Design review of a minibinder against bacterial TsaE

A phenylalanine on a short helix, with a glutamate and a tyrosine as its neighbours, was the most distinctive residue of this site on TsaE, the bacterial tRNA threonylcarbamoyladenosine biosynthesis protein.

Target sequence: MIFETATEQATIALGTQLARFLKPGSVVAFYGDLGTGKTTMIKGFARGLGVQETVKSPSFVIITEYQGRLPVYHIDLYRLKSTAELIEIGLEFYLHGDGVCLIEWADRAESFLPPNTIRIRLSLTPNGREISVEGLDPGLAQELKQLV

Starting binder, 93 residues: GSEVIEERPFRNRLEAVAAVEALIYAAVKLQSERLGLSEQEAIAAYREVVRAIFDRPKEFLRDLSDGDELEFSYRGRRFRITVRNRTFTAREL

Co-folded model of the target and the binder:
């Protein structure tokens, strides 16, 4: 499923709508180069999950926990280089937990991701951003198309 | 009797999670190296061990009372992680 957004606020709004389909144990993987809007869309997800704290790009913290209607784990793998480092942060615990994982730079942990991971790819276009969403249940994907 | 493999202090829940998972890996790696397994084989084994004990690390990490224990087995060896004074200690039994 492919969306286009022209503004930062439209990207946030899309994330807010997609958050409605998340449930305990959901894993959302974000892909895209620096500056494509991964953290912006994660702000939308956090808002849709009822997180009241300000969501920012992690600088020195790999895992940030927020509380919405579910625990929300914002995981930024930009700095990690090896599988051993994924073990050292306890990634396996979060992926099999009851919260929601929002993972930036998810290609660094591809072999760890559960089969039902929702995958979101962002790229820049002349008019804004193109956002690809994969791994939603077909019935939910149809419902989402009616809301956009 | 038991031999200490590794200890990890923690200050908060995120550090506690990381410490317990790292100690499970340290135990799996120790026995995997004895058996001549590669690092990739040890990592795969660690993930299988974590999945096999599924809810027990979650329960262990929920309360974190001094003296609490998490036990597991791998390739014929037994291991225990205990918590005391905000420190986890992994031991081979």

All structures and binding effects described here were computed, and none was measured. The binder laid its first two helices across that phenylalanine, Phe93, and a surrounding target surface that mixed hydrophobic residues such as Ile87 and Tyr94 with the acidic Glu88, Glu92 and Asp98. Each variant carried one mutation in the binder and was compared with the working design, meaning the best design up to that point.

In the V17Q variant, predicted recognition of the target was far poorer. Val17, on the binder's first helix, had rested against the rings of the target's Phe93 and Tyr94. With glutamine there, the binder could not be placed reliably. A longer, polar side chain may have fitted badly in a space that suited compact valine.

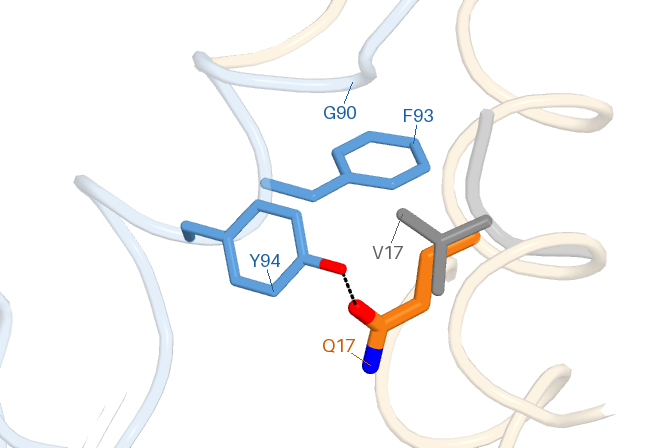
V17Q beside the target's Gly90, Phe93 and Tyr94, with the old side chain in gray, the new one in orange and target residues in blue. Throughout, dashed lines are the polar contacts of just the one model drawn; some don't hold up in repeat predictions, and the text doesn't count them.

Modelled binding of the target after Y25A deteriorated sharply. The binder's Tyr25, further along the first helix, had covered the target's Ile87, and the alanine variant had no dependable bound structure. A methyl group probably could not replace the broad surface that the ring offered to the isoleucine.

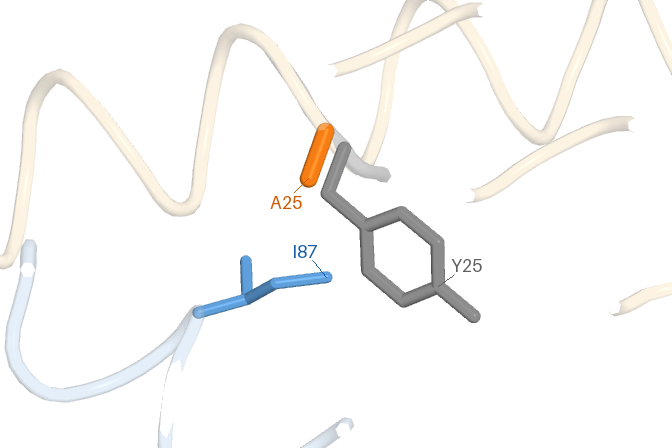
Y25A shown with the target's Ile87.

For the R51P variant, predicted affinity fell far below that of the working design. Arg51, on the binder's second helix, had formed a salt bridge with the target's Glu92, and no credible complex emerged after the mutation. Proline both removed the charge and probably disturbed the helix, and the two effects could not be separated.

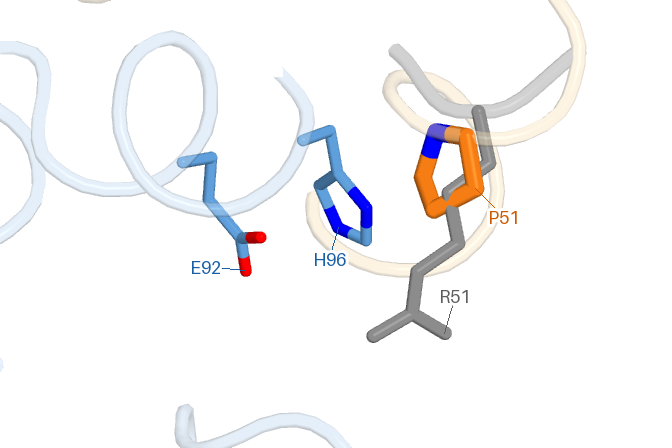
R51P near Glu92 and His96 of the target.

In the L14Q variant, computed recognition of the target was intact, though no better, so leucine stayed. Leu14, on the binder's first helix, had touched the target's Ile63 and Tyr94, whereas glutamine made a hydrogen bond to the backbone of Ile63. The polar contact apparently made up for the lost packing.

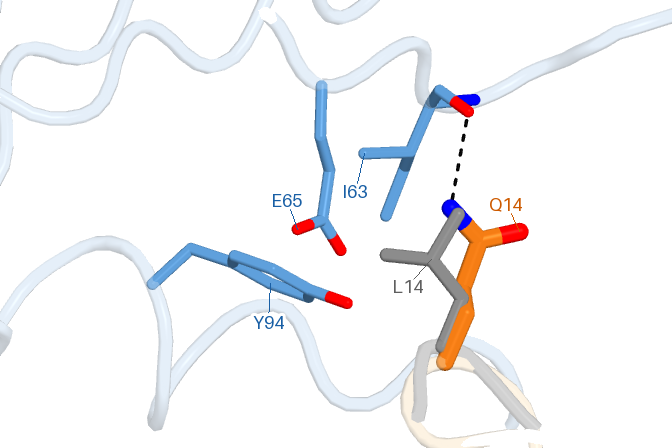
L14Q with the target's Ile63, Glu65 and Tyr94.

Predicted binding after L61E deteriorated. Leu61, on the binder's second helix, had leaned on the target's Phe93. Glutamate found no lasting partner, and the salt bridge from the binder's Lys58 to the target's Asp98 also disappeared. A negative charge was plausibly a poor neighbour for both an aromatic ring and an aspartate.

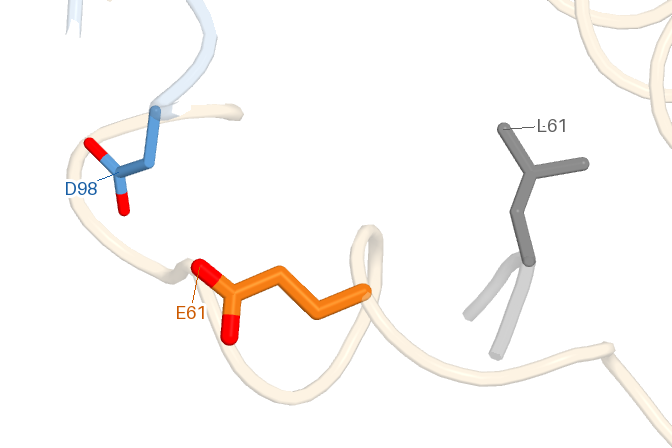
L61E and the target's Asp98, with the old binder superimposed on the new pose.

For the Y46L variant, expected affinity fell. Leucine kept the contact that Tyr46, on the binder's second helix, had made with the target's Ile87, and the binder's Val20, Ile24 and Val50 newly met the target's Phe93. However, the binder's Arg47 lost its packing and backbone hydrogen bond with the target's Phe112. The smaller side chain may have let the binder shift, at a cost that the new contacts did not repay.

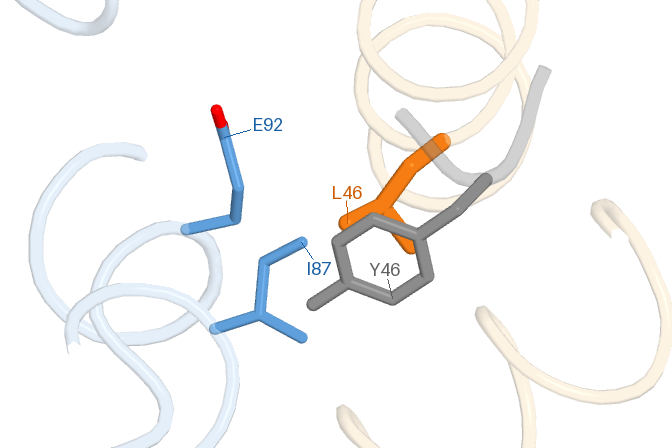
Y46L alongside the target's Ile87 and Glu92.

In the V17M variant, modelled recognition was much poorer. No trustworthy arrangement replaced the one in which the binder's Val17 met the target's Phe93 and Tyr94. Since hydrophobic methionine fared as badly as polar glutamine, the likelier constraint at this position was length or shape.

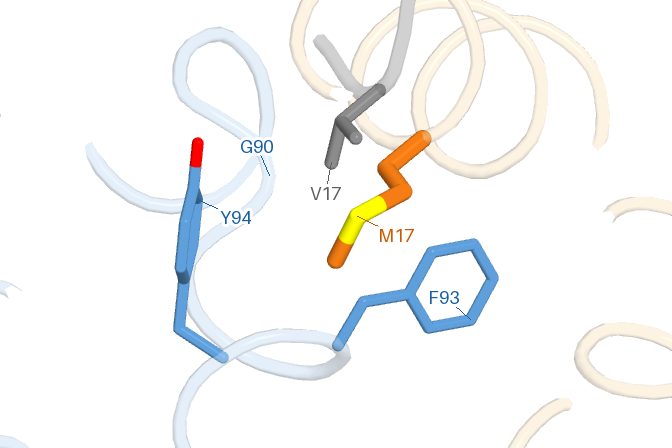
V17M with Gly90, Phe93 and Tyr94 of the target.

Computed binding after A18R deteriorated severely. Ala18, on the binder's first helix, had sat against the target's Ile89, and arginine left the binder's placement uncertain. Although the target's acidic Glu88 lay nearby, there was probably too little room for so large a side chain.

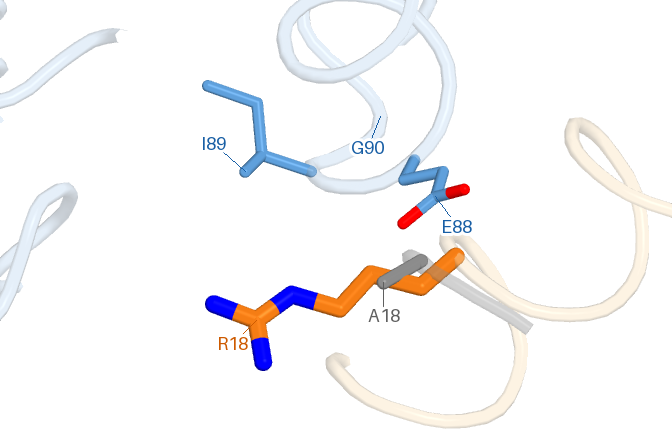
A18R beside the target's Glu88, Ile89 and Gly90.

For the A22M variant, predicted affinity fell relative to the working design. Ala22, on the binder's first helix, had only grazed the target's Ile87 and Glu88. Methionine pressed against both, but the salt bridge between the binder's Arg8 and Glu88 was lost. The added bulk seemed to have displaced a more useful interaction.

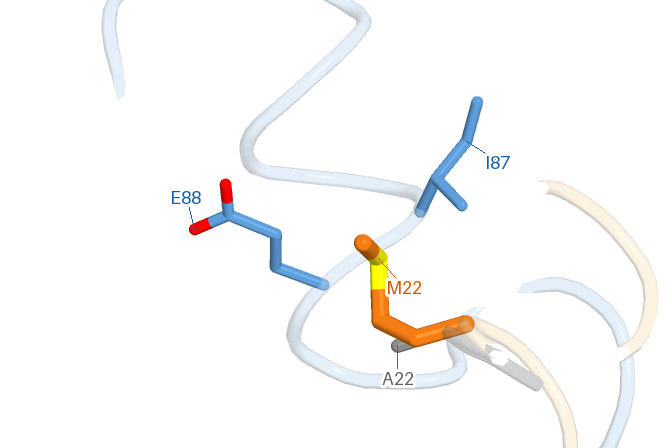
A22M next to the target's Ile87 and Glu88.

In the R8Y variant, recognition of the target was predicted to be far poorer. Arg8 had reached from the binder's first strand to pair with the target's Glu88, and with tyrosine no convincing bound structure was found. Loss of the positive charge was a likely cause, although the ring's shape could also have contributed.

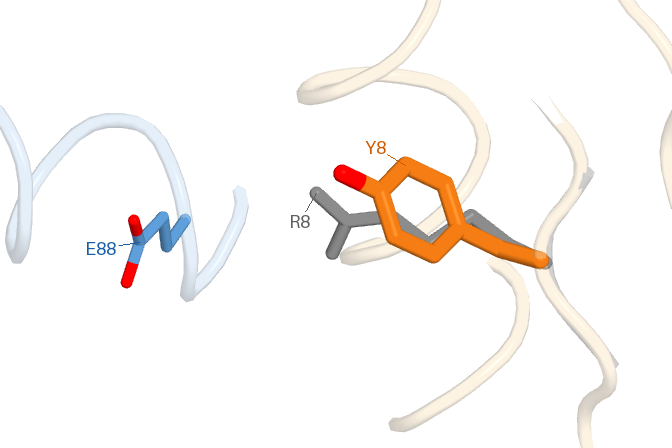
R8Y shown with the target's Glu88.

Modelled binding after L14N deteriorated. The binder's Leu14 had contacted the target's Ile63 and Tyr94, while the asparagine complex was too uncertain for its contacts to be read. Because glutamine had been tolerated, polarity alone was an unlikely explanation. Asparagine may have been too short for glutamine's hydrogen bond and too polar for leucine's packing.

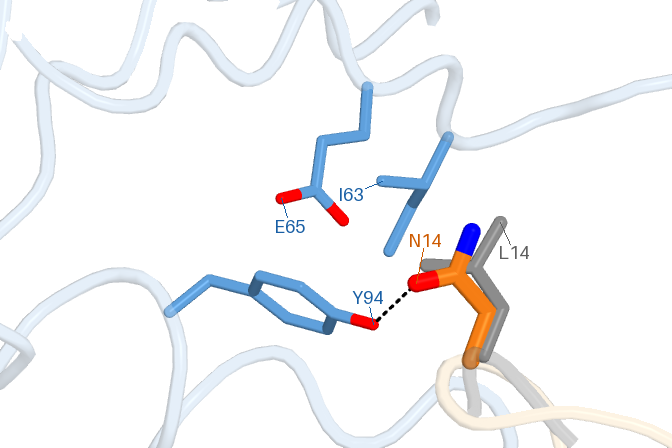
L14N near Ile63, Glu65 and Tyr94 of the target.

For the F54Y variant, predicted affinity rose greatly, and it replaced the starting binder as the working design. Phe54, on the binder's second helix, had only brushed the target's His96, whereas tyrosine lay against both Phe93 and His96. The binder's Asp55 gained a hydrogen bond to His96 and its Arg51 packed against the target's Glu92, although its Lys58 lost the salt bridge to Asp98. The hydroxyl had no hydrogen bond of its own to the target, so the gain may have come from a closer seating of this part of the helix.

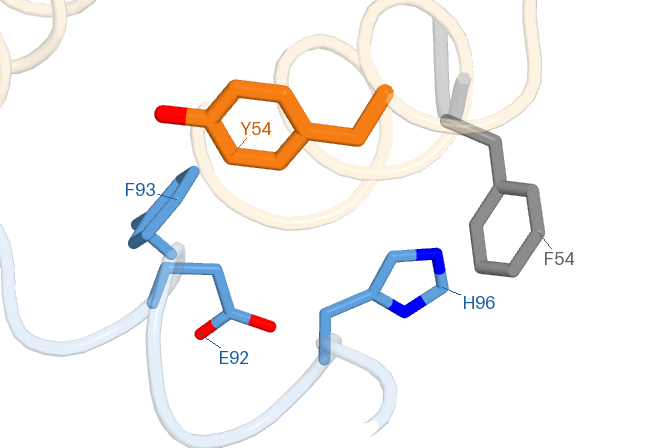
F54Y with the target's Glu92, Phe93 and His96.

In the R8Q variant, built on the design carrying F54Y, computed recognition was far poorer. The binder's Arg8 had been paired with the target's Glu88, but glutamine held no consistent contact. With both an aromatic and a neutral polar replacement faring badly, arginine's charge and reach appeared to be what mattered.

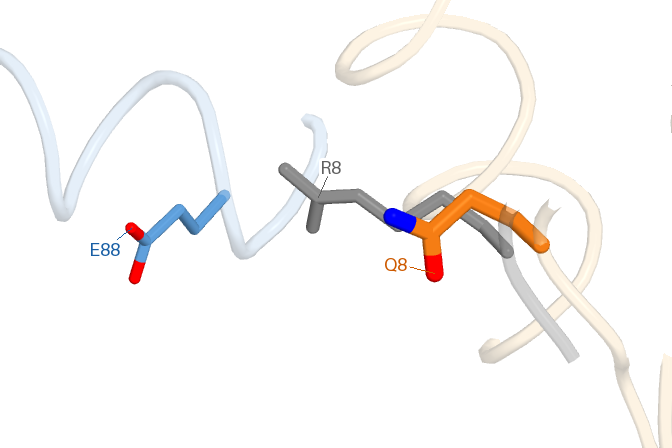
R8Q beside Glu88 of the target.

Predicted binding after E21M improved, and the mutation was carried forward. Glu21, on the binder's first helix, had by then been lying across the target's Gly90, Glu92 and Phe93, with hydrogen bonds to the backbone of Glu92 and Phe93. Methionine kept the packing without those bonds, perhaps benefiting because no negative charge had to be buried against an acidic surface.

Other contacts moved too. The binder's Tyr46 reached the target's Glu92, its Lys58 regained Asp98, and its Leu14 traded Tyr94 for Ile63. Meanwhile, the binder's Arg51 stopped packing against Glu92 and its Asp55 lost the hydrogen bond to His96.

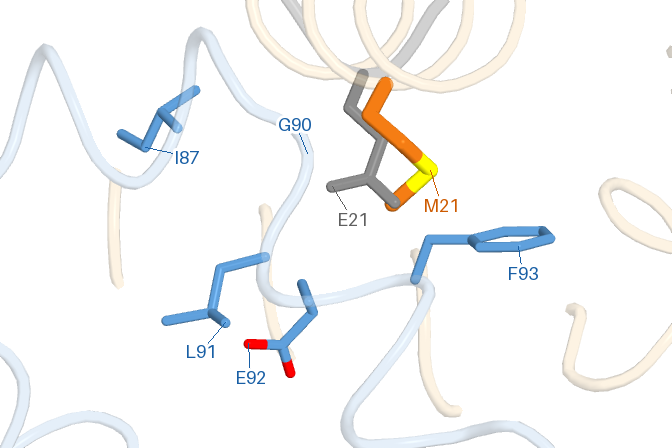
E21M among the target's Ile87, Gly90, Leu91, Glu92 and Phe93.

For the I43M variant, expected affinity fell. Like Ile43 before it, methionine on the binder's second helix touched the target's Thr83 and Ile87, but the binder's Val50 lost contact with the target's Glu92. The stiffer, branched isoleucine may have held the helix in a better position.

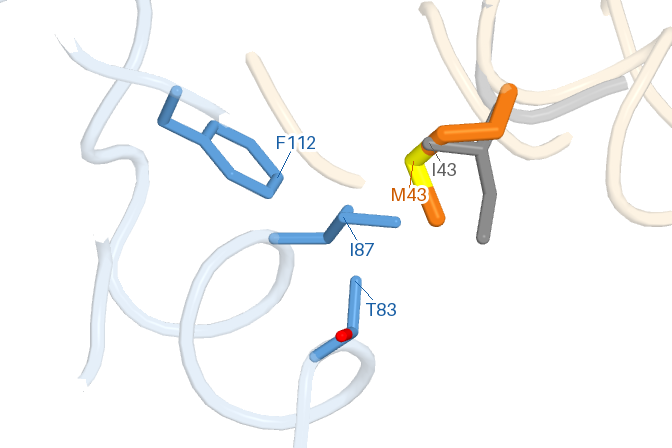
I43M with the target's Thr83, Ile87 and Phe112.

In the L14I variant, modelled recognition was essentially unchanged, and the working design kept Leu14. Isoleucine met the target's Ile63 just as leucine had, suggesting that this contact was insensitive to where the side chain branched.

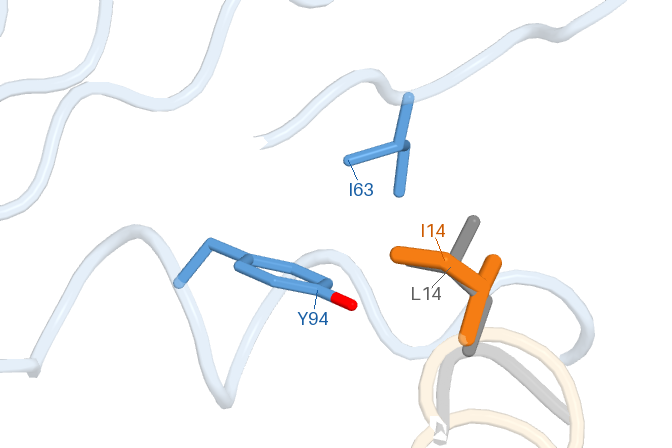
L14I near the target's Ile63 and Tyr94.

Computed binding after P57I improved, and this variant became the working design. Both proline and isoleucine at this position in the binder's second helix contacted the target's Phe93. The new feature was a hydrogen bond from the binder's Tyr54 to the backbone of Phe93. Replacing proline may have relaxed the helix, and isoleucine may also have covered the ring more fully.

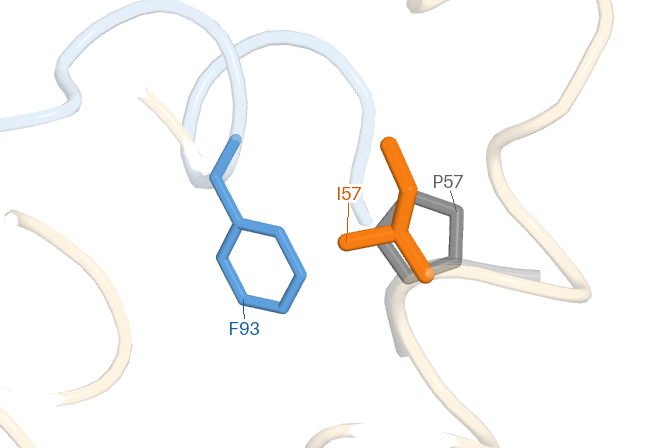
P57I beside Phe93 of the target.

For the Y54F variant, predicted affinity stayed about level, and the binder's Tyr54 was retained. Phenylalanine gave up the backbone hydrogen bond but still lay against the target's Phe93, His96 and Gly97, and the binder's Lys58 gained a contact with Phe93. The contacts did not fully explain why the hydroxyl had mattered so much earlier. Possibly the binder's Met21 and Ile57 now helped to seat the ring without it.

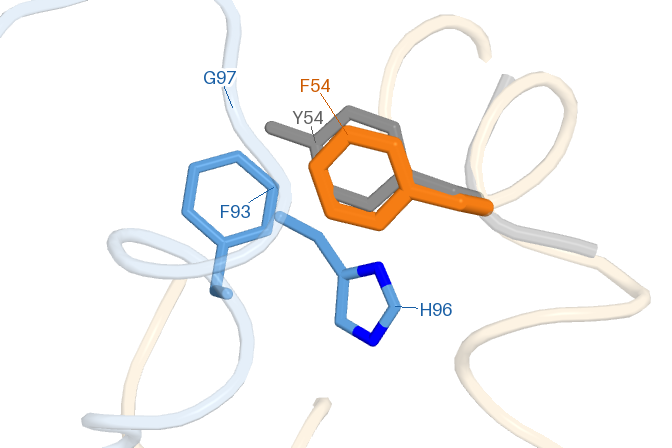
Y54F with the target's Phe93, His96 and Gly97.

The best design overall carried F54Y, E21M and P57I. It was predicted to bind far better than the starting binder, and its interface was modelled with confidence.

Final sequence: GSEVIEERPFRNRLEAVAAVMALIYAAVKLQSERLGLSEQEAIAAYREVVRAIYDRIKEFLRDLSDGDELEFSYRGRRFRITVRNRTFTAREL

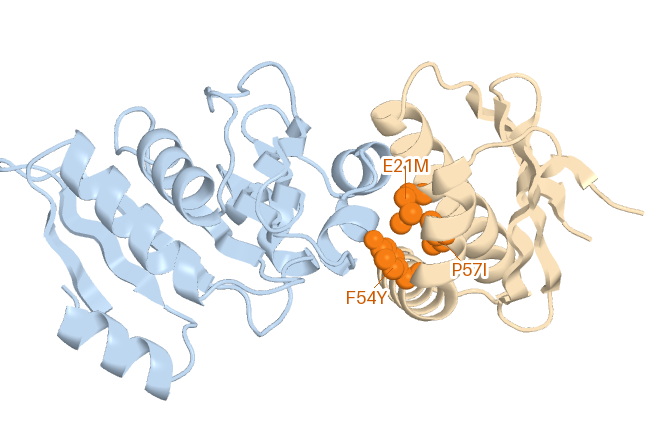
The whole final complex, with the target in pale blue, the binder in pale orange and the side chains changed by E21M, F54Y and P57I as orange spheres.

Taken together, the predictions favoured a binder that surrounded the target's Phe93 with hydrophobic side chains: compact valine at binder position 17, methionine over glutamate at 21, isoleucine over proline at 57, and leucine at 61. An aromatic ring at 54 extended this patch to the target's His96 and Gly97. Tyrosine was the safer choice there, since phenylalanine matched it only in the later design. Around the target's Ile87, the predictions favoured keeping the binder's Tyr25, Ile43 and Tyr46.

Among charged contacts, the binder's Arg8 opposite the target's Glu88 had the clearest support. The binder's Arg47 paired with the target's Glu92 but was never mutated, and its Lys58 could lose the target's Asp98 even as predicted binding improved. Binder position 14 was fairly permissive, accepting leucine, isoleucine or glutamine, though not asparagine.

The predictions argued against long side chains at binder positions 17, 18 and 22, a neutral residue at 8, proline at 51 and an acid at 61. They favoured small residues where the first helix ran close to the target, snug hydrophobic cover over the target's Phe93 and Ile87, and a clear path for arginine to reach its Glu88.